Q: The target is a bacterial phage-related protein: MKPLRFLGDSLTRLREFDTDTKQDAGYQLDKVQHGEQPDDFKPMPSIGKGVEEIRIWDESGTYRVIYTARLADAVYVLHAFQKKTQATAKRDIDLAKARFAELMRSK
The starting minibinder is: MAKITISKNGKVLDSESVKDKGIEVVGVKELGPGLIYKLKIKFKGKIIPFWAFLEPNEEVKELEYEEVLSYLEKRLSR

Predicted structure:
């Protein structure tokens, strides 16, 4: 299985999730590490080819983990956040885009 | 390197005490540099992953028994 790598402050953001949500995020990322798809995900072509969003529903709200598994060396977590409205904030999309671009330049 | 324990009412439970309560940690794997560990927990005949997240400089992560139990039961019902 592939290792996980957290870009920027994405690990800090993930650790801020509620306990149950963190466990659910870990469960879904473990599936991705083994080459499986998350139970609930959405492709994010606006961020980049091979970028996907894990969608987690909890009593405290809806949470998102943006990642890519397109690279052979690791699963890269680009951003993690709680969605406050139905519309994903431009700020969260732009941050994930910047981190993805930086990742692709380093390869 | 990091030590992961399970505690109840402020007391660290040893592995036999946790096993007597139906929870057996059968594996631990570090998933990120010193901050993320995946436990494999045997519970009611199933192996359930449980993630422990450490703060920077945390040498011992204390997991609260009731929170671990609650998650394991929730996972089984899915």
């Amino acid at each position: 299985m592939k290792p996980l790598r957290f870009l920027g402050d994405s690990l800090t953001r993930l650790r801020e999730f509620d306990t149950d949500t963190k466990q659910d995020a870990g469960y879904q990322l473990d599936k991705v590490q083994h080459g499986e798809q998350p139970d609930d995900f959405k492709p994010m072509p606006s961020i980049g080819k091979g970028v996907e969003e894990i969608r987690i529903w909890d009593e405290s709200g809806t949470y998102r983990v943006i990642y890519t598994a397109r690279l052979a060396d690791a699963v890269y977590v680009l951003h993690a956040f709680q969605k406050k409205t139905q519309a994903t904030a431009k700020r969260d999309i732009d941050l994930a885009k910047a981190r993805f671009a930086e990742l692709m330049r380093s390869k | 390197m990091a030590k992961i324990t399970i505690s109840k009412n402020g007391k660290v439970l040893d592995s036999e005490s946790v096993k007597d309560k139906g929870i057996e940690v059968v594996g631990v794997k570090e998933l990120g540099p010193g901050l993320i560990y995946k436990l494999k927990i045997k519970f009611k005949g199933k192996i359930i992953p449980f993630w422990a997240f450490l703060e920077p400089n945390e040498e011992v992560k204390e997991l609260e028994y009731e929170e671990v139990l609650s998650y394991l039961e929730k996972r089984l019902s899915r």

A: Every structure and binding effect here is predicted by computation, not measured.

Q: I'm worried P49I+Y71Q in the binder might wreck binding. Should I be?

A: Yes, binding is predicted to worsen. P49, on strand 4, rests against target Y27, and Y71, on helix 2, against target Q23. The variant cannot be placed reliably, so its contacts are unknown and neither change takes the blame alone. The starting design remains the parent, the best so far, on which the next round builds.

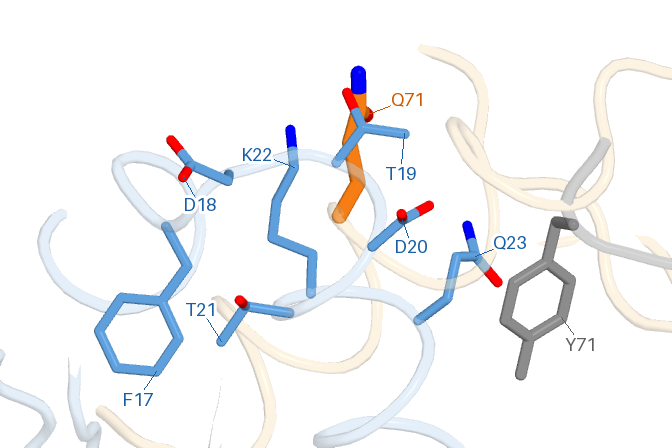
Y71Q overlaid on the parent's pose, with the old side chain gray, the new one orange and target residues F17 to Q23 blue. Here and below, any dashes link polar atoms that lie close in one sampled model; only those that persist from model to model count as bonds in the text.

Q: True or false: relative to the parent, I36L would favor binding.

A: False; it is predicted to disfavor binding. I36, on strand 3, touches target F6 and L11. Leucine is equally hydrophobic, so shape may be the trouble, though no dependable pose shows how.

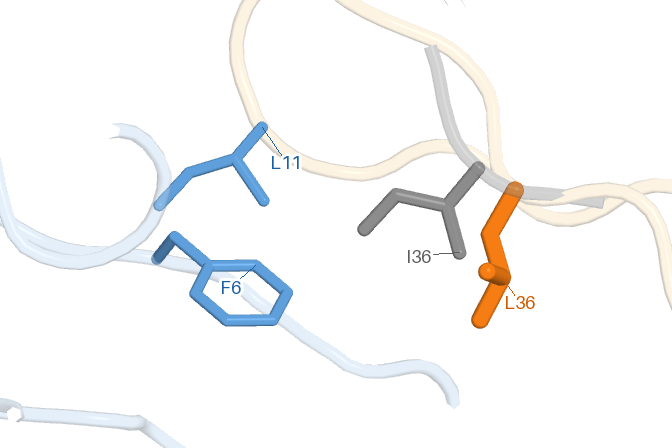
I36L beside target F6 and L11.

Q: Is L54Q enhancing, neutral or detrimental for affinity?

A: Neutral, as modelled, so the parent stays. Leucine and glutamine both merely graze target R15 from strand 4, suggesting this side chain contributes little.

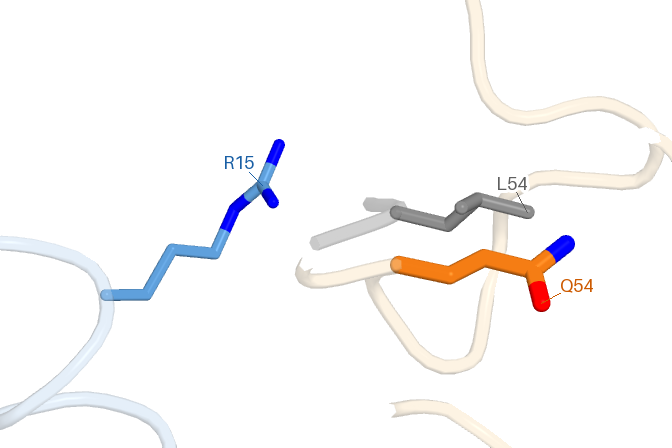
L54Q beside target R15.

Q: Should I worry about L54Q+R78V?

A: No, predicted binding stays about level. Q54 makes a backbone hydrogen bond with target R15. Loop residue 78 gives up its salt bridge to target D24, and binder I36 leaves target F6. These shifts may be minor or may cancel. The pair is not kept.

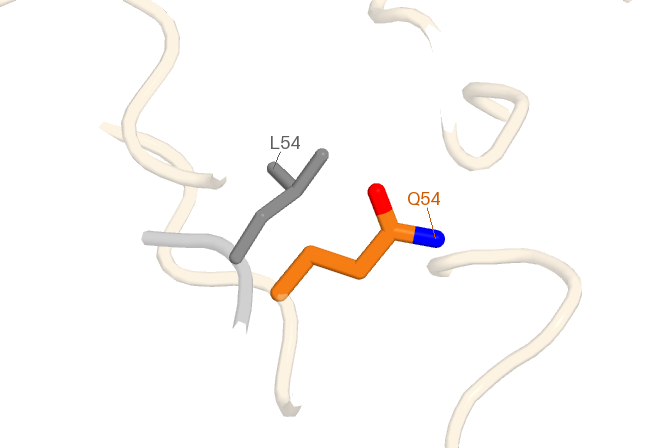
L54Q, with no target residue near enough to draw.

Q: True or false: I36A would improve on the parent.

A: True, by a large predicted margin, and it becomes the parent. Alanine only brushes target L11, but binder K38, P49 and W51 gain contacts with target Q33, D30 and F6, respectively. Contact with target M1 and two salt bridges, from binder K74 and R78, disappear. Isoleucine's bulk probably keeps the surrounding sheet from settling against the target.

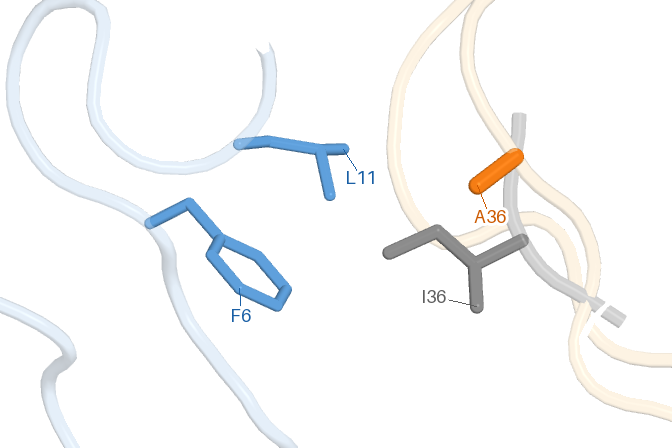
I36A beside target F6 and L11.

Q: How would you classify K38S+L54D?

A: Detrimental, by prediction. K38, on strand 3, forms a salt bridge with target D30 and a hydrogen bond with target Q33. The short serine makes neither, although binder K40 picks up target D30. Residue 54 keeps its backbone bond to target R15, so losing lysine is the likelier cause, though it is not isolated.

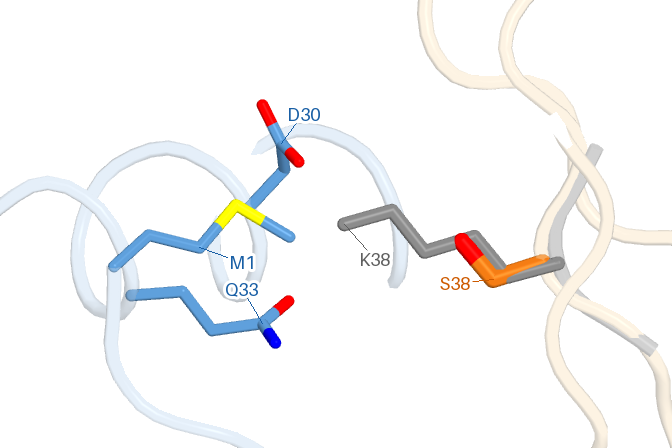
K38S beside target M1, D30 and Q33.

Q: Might K29E+R78E spoil binding?

A: No, it is expected to enhance it, and both changes carry forward. In the parent, neither residue holds a lasting target contact. E29, on strand 2, now hydrogen-bonds to target Q33, while E78 still has no partner. The new bond or the shift in charge could help, but the two changes cannot be separated.

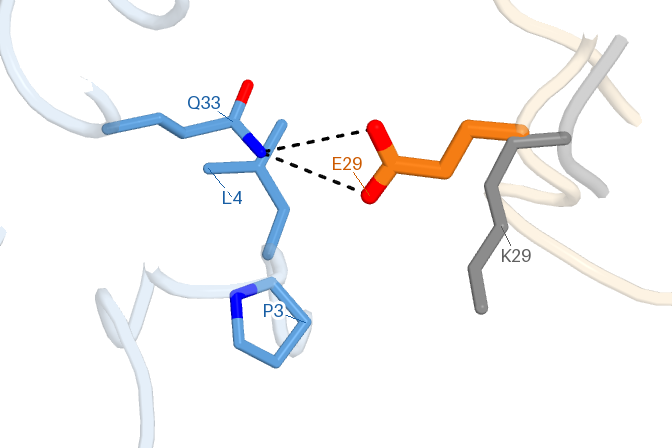
K29E beside target P3, L4 and Q33.

Q: True or false: P49H would favor binding.

A: False; predicted binding weakens. Proline lies against target Y27 and D30. Histidine hydrogen-bonds to that aspartate but leaves the tyrosine, and binder E29, L31 and K38 each lose a contact. Despite gains elsewhere, the compact proline ring seems to fit better.

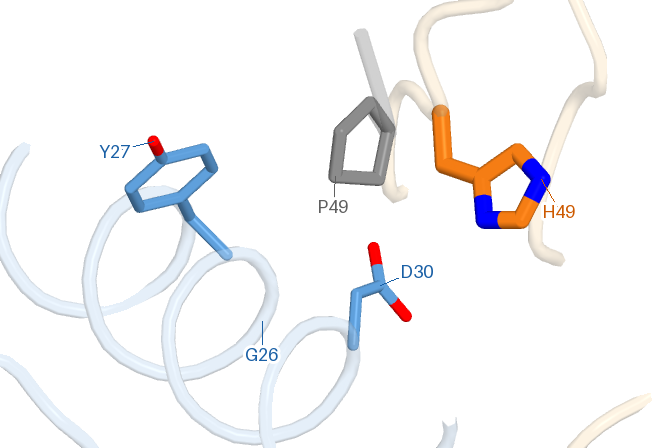
P49H beside target G26, Y27 and D30.

Q: Enhancing, neutral or detrimental: A36G+F53W?

A: Strongly detrimental in the prediction. Glycine loses alanine's contact with target L11. F53, on strand 4, sits among target L11, L14, R15 and K22. Tryptophan also reaches target L4, F6 and G26, but the binder shifts, and its E29, L31 and K38 lose contacts. The larger ring may displace the sheet, or glycine may loosen it.

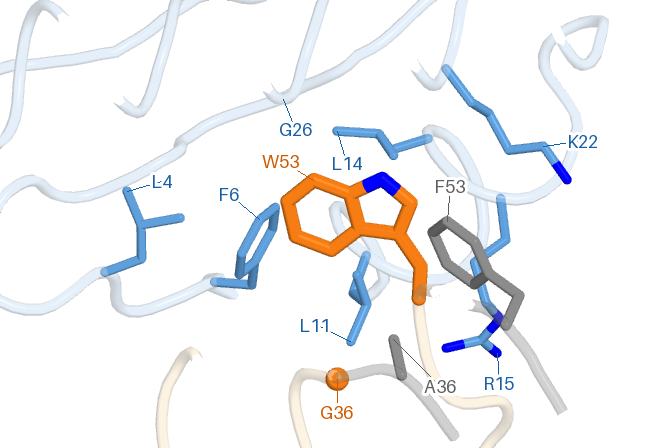
A36G+F53W among target residues including F6, L11, L14, R15 and K22.

Q: Is A36I+N57D cause for concern?

A: Yes, binding is predicted to worsen sharply. Loop residue 57 makes no stable target contact either way. Isoleucine still touches target L11, but binder L31 and L35 come away from target F6 and L11, respectively. Given the result for I36A alone, crowding at 36 is the likely cause.

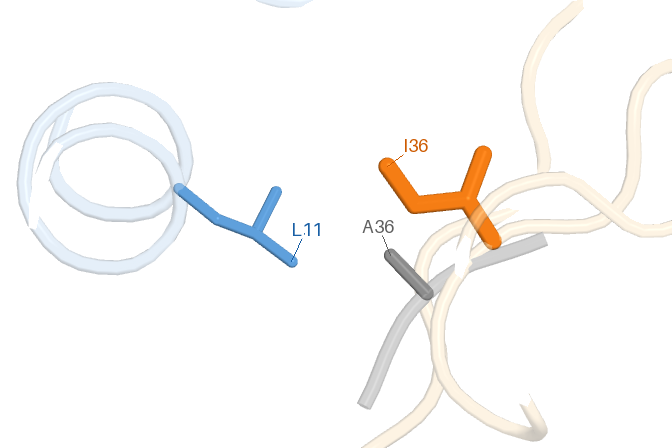
A36I beside target L11.

Q: True or false: E55Y would strengthen binding.

A: False; it is expected to weaken it. E55, in a loop, forms a salt bridge with target R15, which tyrosine hardly touches. Binder E29 also loses its bond to target Q33. The arginine apparently benefits from a polar partner that the bulky ring fails to supply.

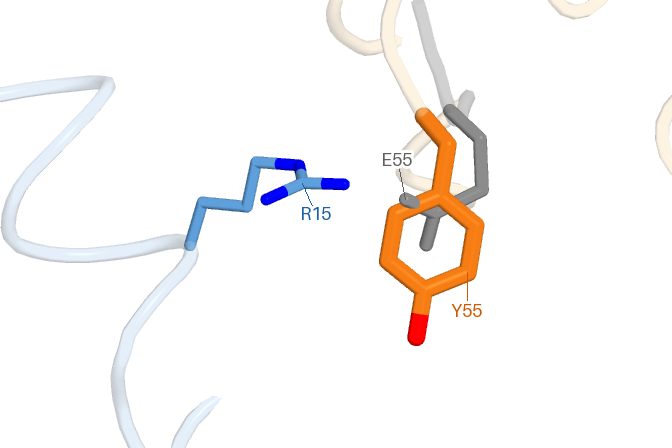
E55Y beside target R15.

Q: Where does L35E+Y71H fall?

A: Enhancing, as computed, and this becomes the parent. On strand 3, E35 keeps leucine's contact with target L11 and adds a backbone hydrogen bond with target R15. H71 stays against target Q23, as tyrosine does, while binder F53 loses target L14. A negative charge near the arginine may help, but neither change is tested alone.

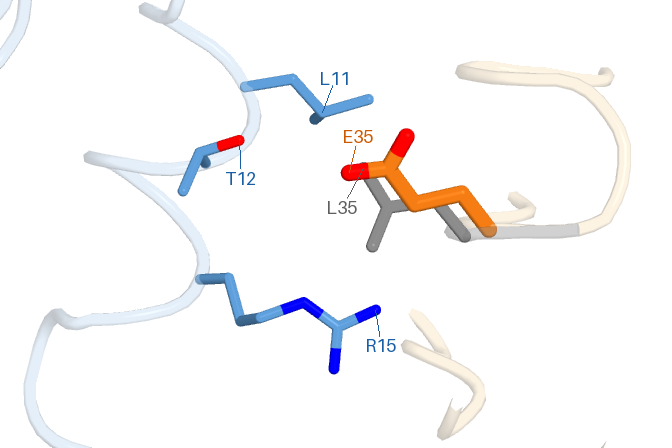
L35E beside target L11, T12 and R15.

Q: I'm worried L31V+F50M might hurt binding. Should I be?

A: Yes, the predicted loss is large. L31, on strand 2, leans on target F6, whereas the shorter valine only skims target L4 and F6. On strand 4, methionine preserves phenylalanine's contact with target Q23, but binder F53 loses target L11. Shorter reach at 31, the missing ring at 50, or both could be responsible.

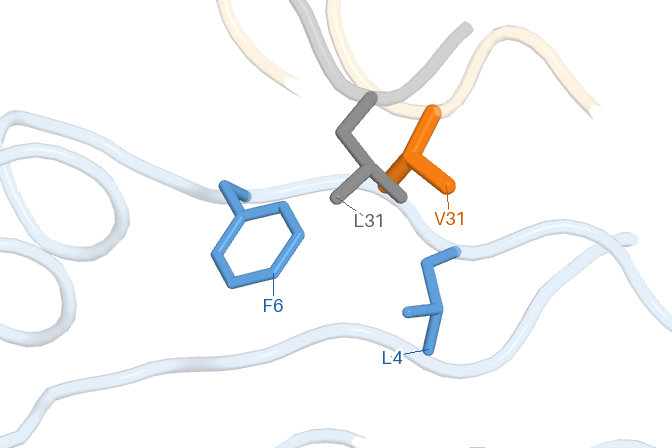
L31V beside target L4 and F6.

Q: True or false: G32E would favor binding.

A: False; predicted binding is essentially unaffected, and the parent stands. Glutamate reaches from strand 2 to target L11, which glycine scarcely meets, but binder E35 loses that same contact. It looks like an even trade.

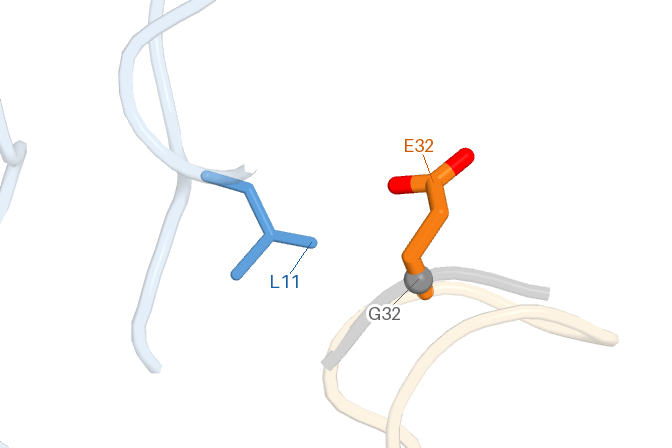
G32E beside target L11.

Q: How would you classify E55N?

A: Neutral in the model, so E55 stays. Asparagine replaces the salt bridge to target R15 with a hydrogen bond. Set beside E55Y, this suggests that a polar contact matters more here than the charge.

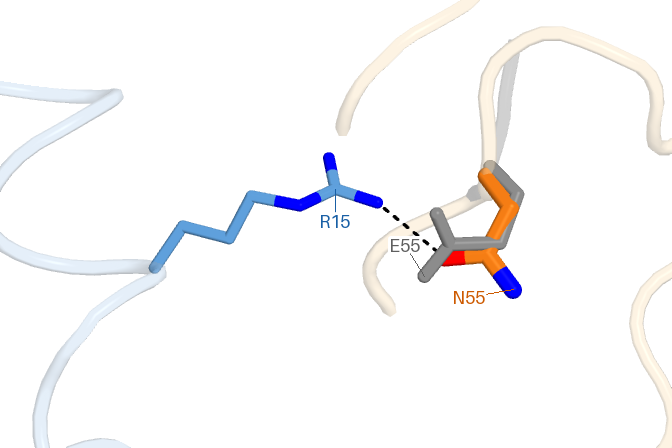
E55N beside target R15.

Q: Could F50N+H71Q damage binding?

A: Yes, it is predicted to. Both parent rings press against target Q23. Asparagine largely gives up that contact, while glutamine keeps it and adds a hydrogen bond to target D20. Lost ring packing may outweigh the new bond, though each change's share is unknown.

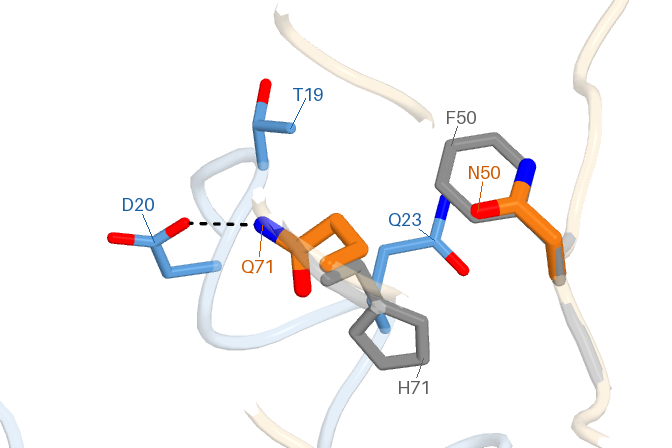
F50N+H71Q beside target T19, D20 and Q23.

Q: True or false: E29D would improve on the parent.

A: False; computed binding is about the same, so E29 stays. The shorter aspartate loses the hydrogen bond to target Q33 and just grazes target M1, while binder F53 regains target L14. That hydrogen bond therefore seems dispensable.

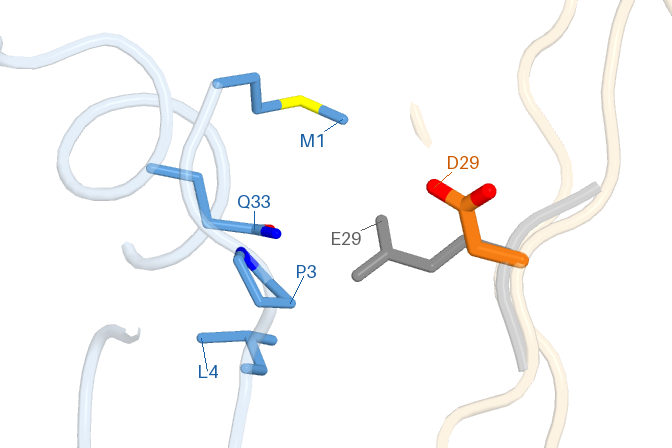
E29D beside target M1, P3, L4 and Q33.

Q: Is K40Y enhancing, neutral or detrimental?

A: Neutral, by prediction, and it is not kept. From strand 3, tyrosine rests on target M1, which lysine only brushes, and binder F53 regains target L14. Covering the target's chain end, often a mobile region, appears to add little.

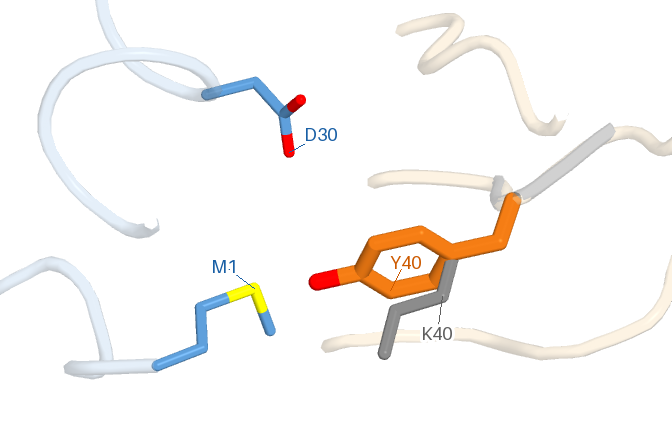
K40Y beside target M1 and D30.

Q: Which design comes out best overall?

A: The one carrying K29E+L35E+I36A+Y71H+R78E, which has a confidently modelled interface and is predicted to bind far better than the start: MAKITISKNGKVLDSESVKDKGIEVVGVEELGPGEAYKLKIKFKGKIIPFWAFLEPNEEVKELEYEEVLSHLEKRLSE

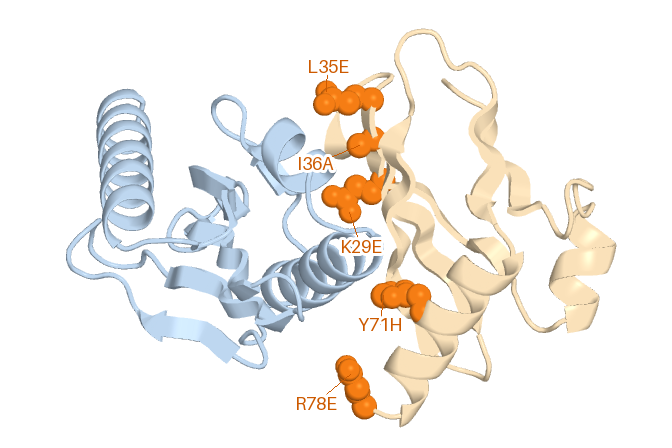
The whole final complex, with the target pale blue, the binder pale orange and side chains that differ from the start as orange spheres.

Q: What does this target want from a binder?

A: The predictions favor a closely fitted hydrophobic center. Binder W51 covers target F6, L14, G26 and L29, binder F53 meets target L11, R15 and K22, and binder L31 reaches target F6. The clearest lesson is alanine at binder 36, opposite target L11, in preference to isoleucine or leucine. Beside this center, they favor compact P49 against target Y27 and rings at binder 50 and 71 against target Q23, though the evidence for those rings comes from paired changes.

Around the edge, the favored design offers polar partners: K38 for target D30 and Q33, K74 and R75 for target D24, and E55 for target R15, where asparagine serves about as well. Binder 35 and 54 add backbone bonds to that arginine, while the changes at 32 and 40 make little difference.

The predictions disfavor histidine at binder 49 and tyrosine at 55, along with the pairs that shorten 31 or 38 or combine glycine at 36 with tryptophan at 53. Extra contacts seem to bring no benefit when they disturb the fit of their neighbors.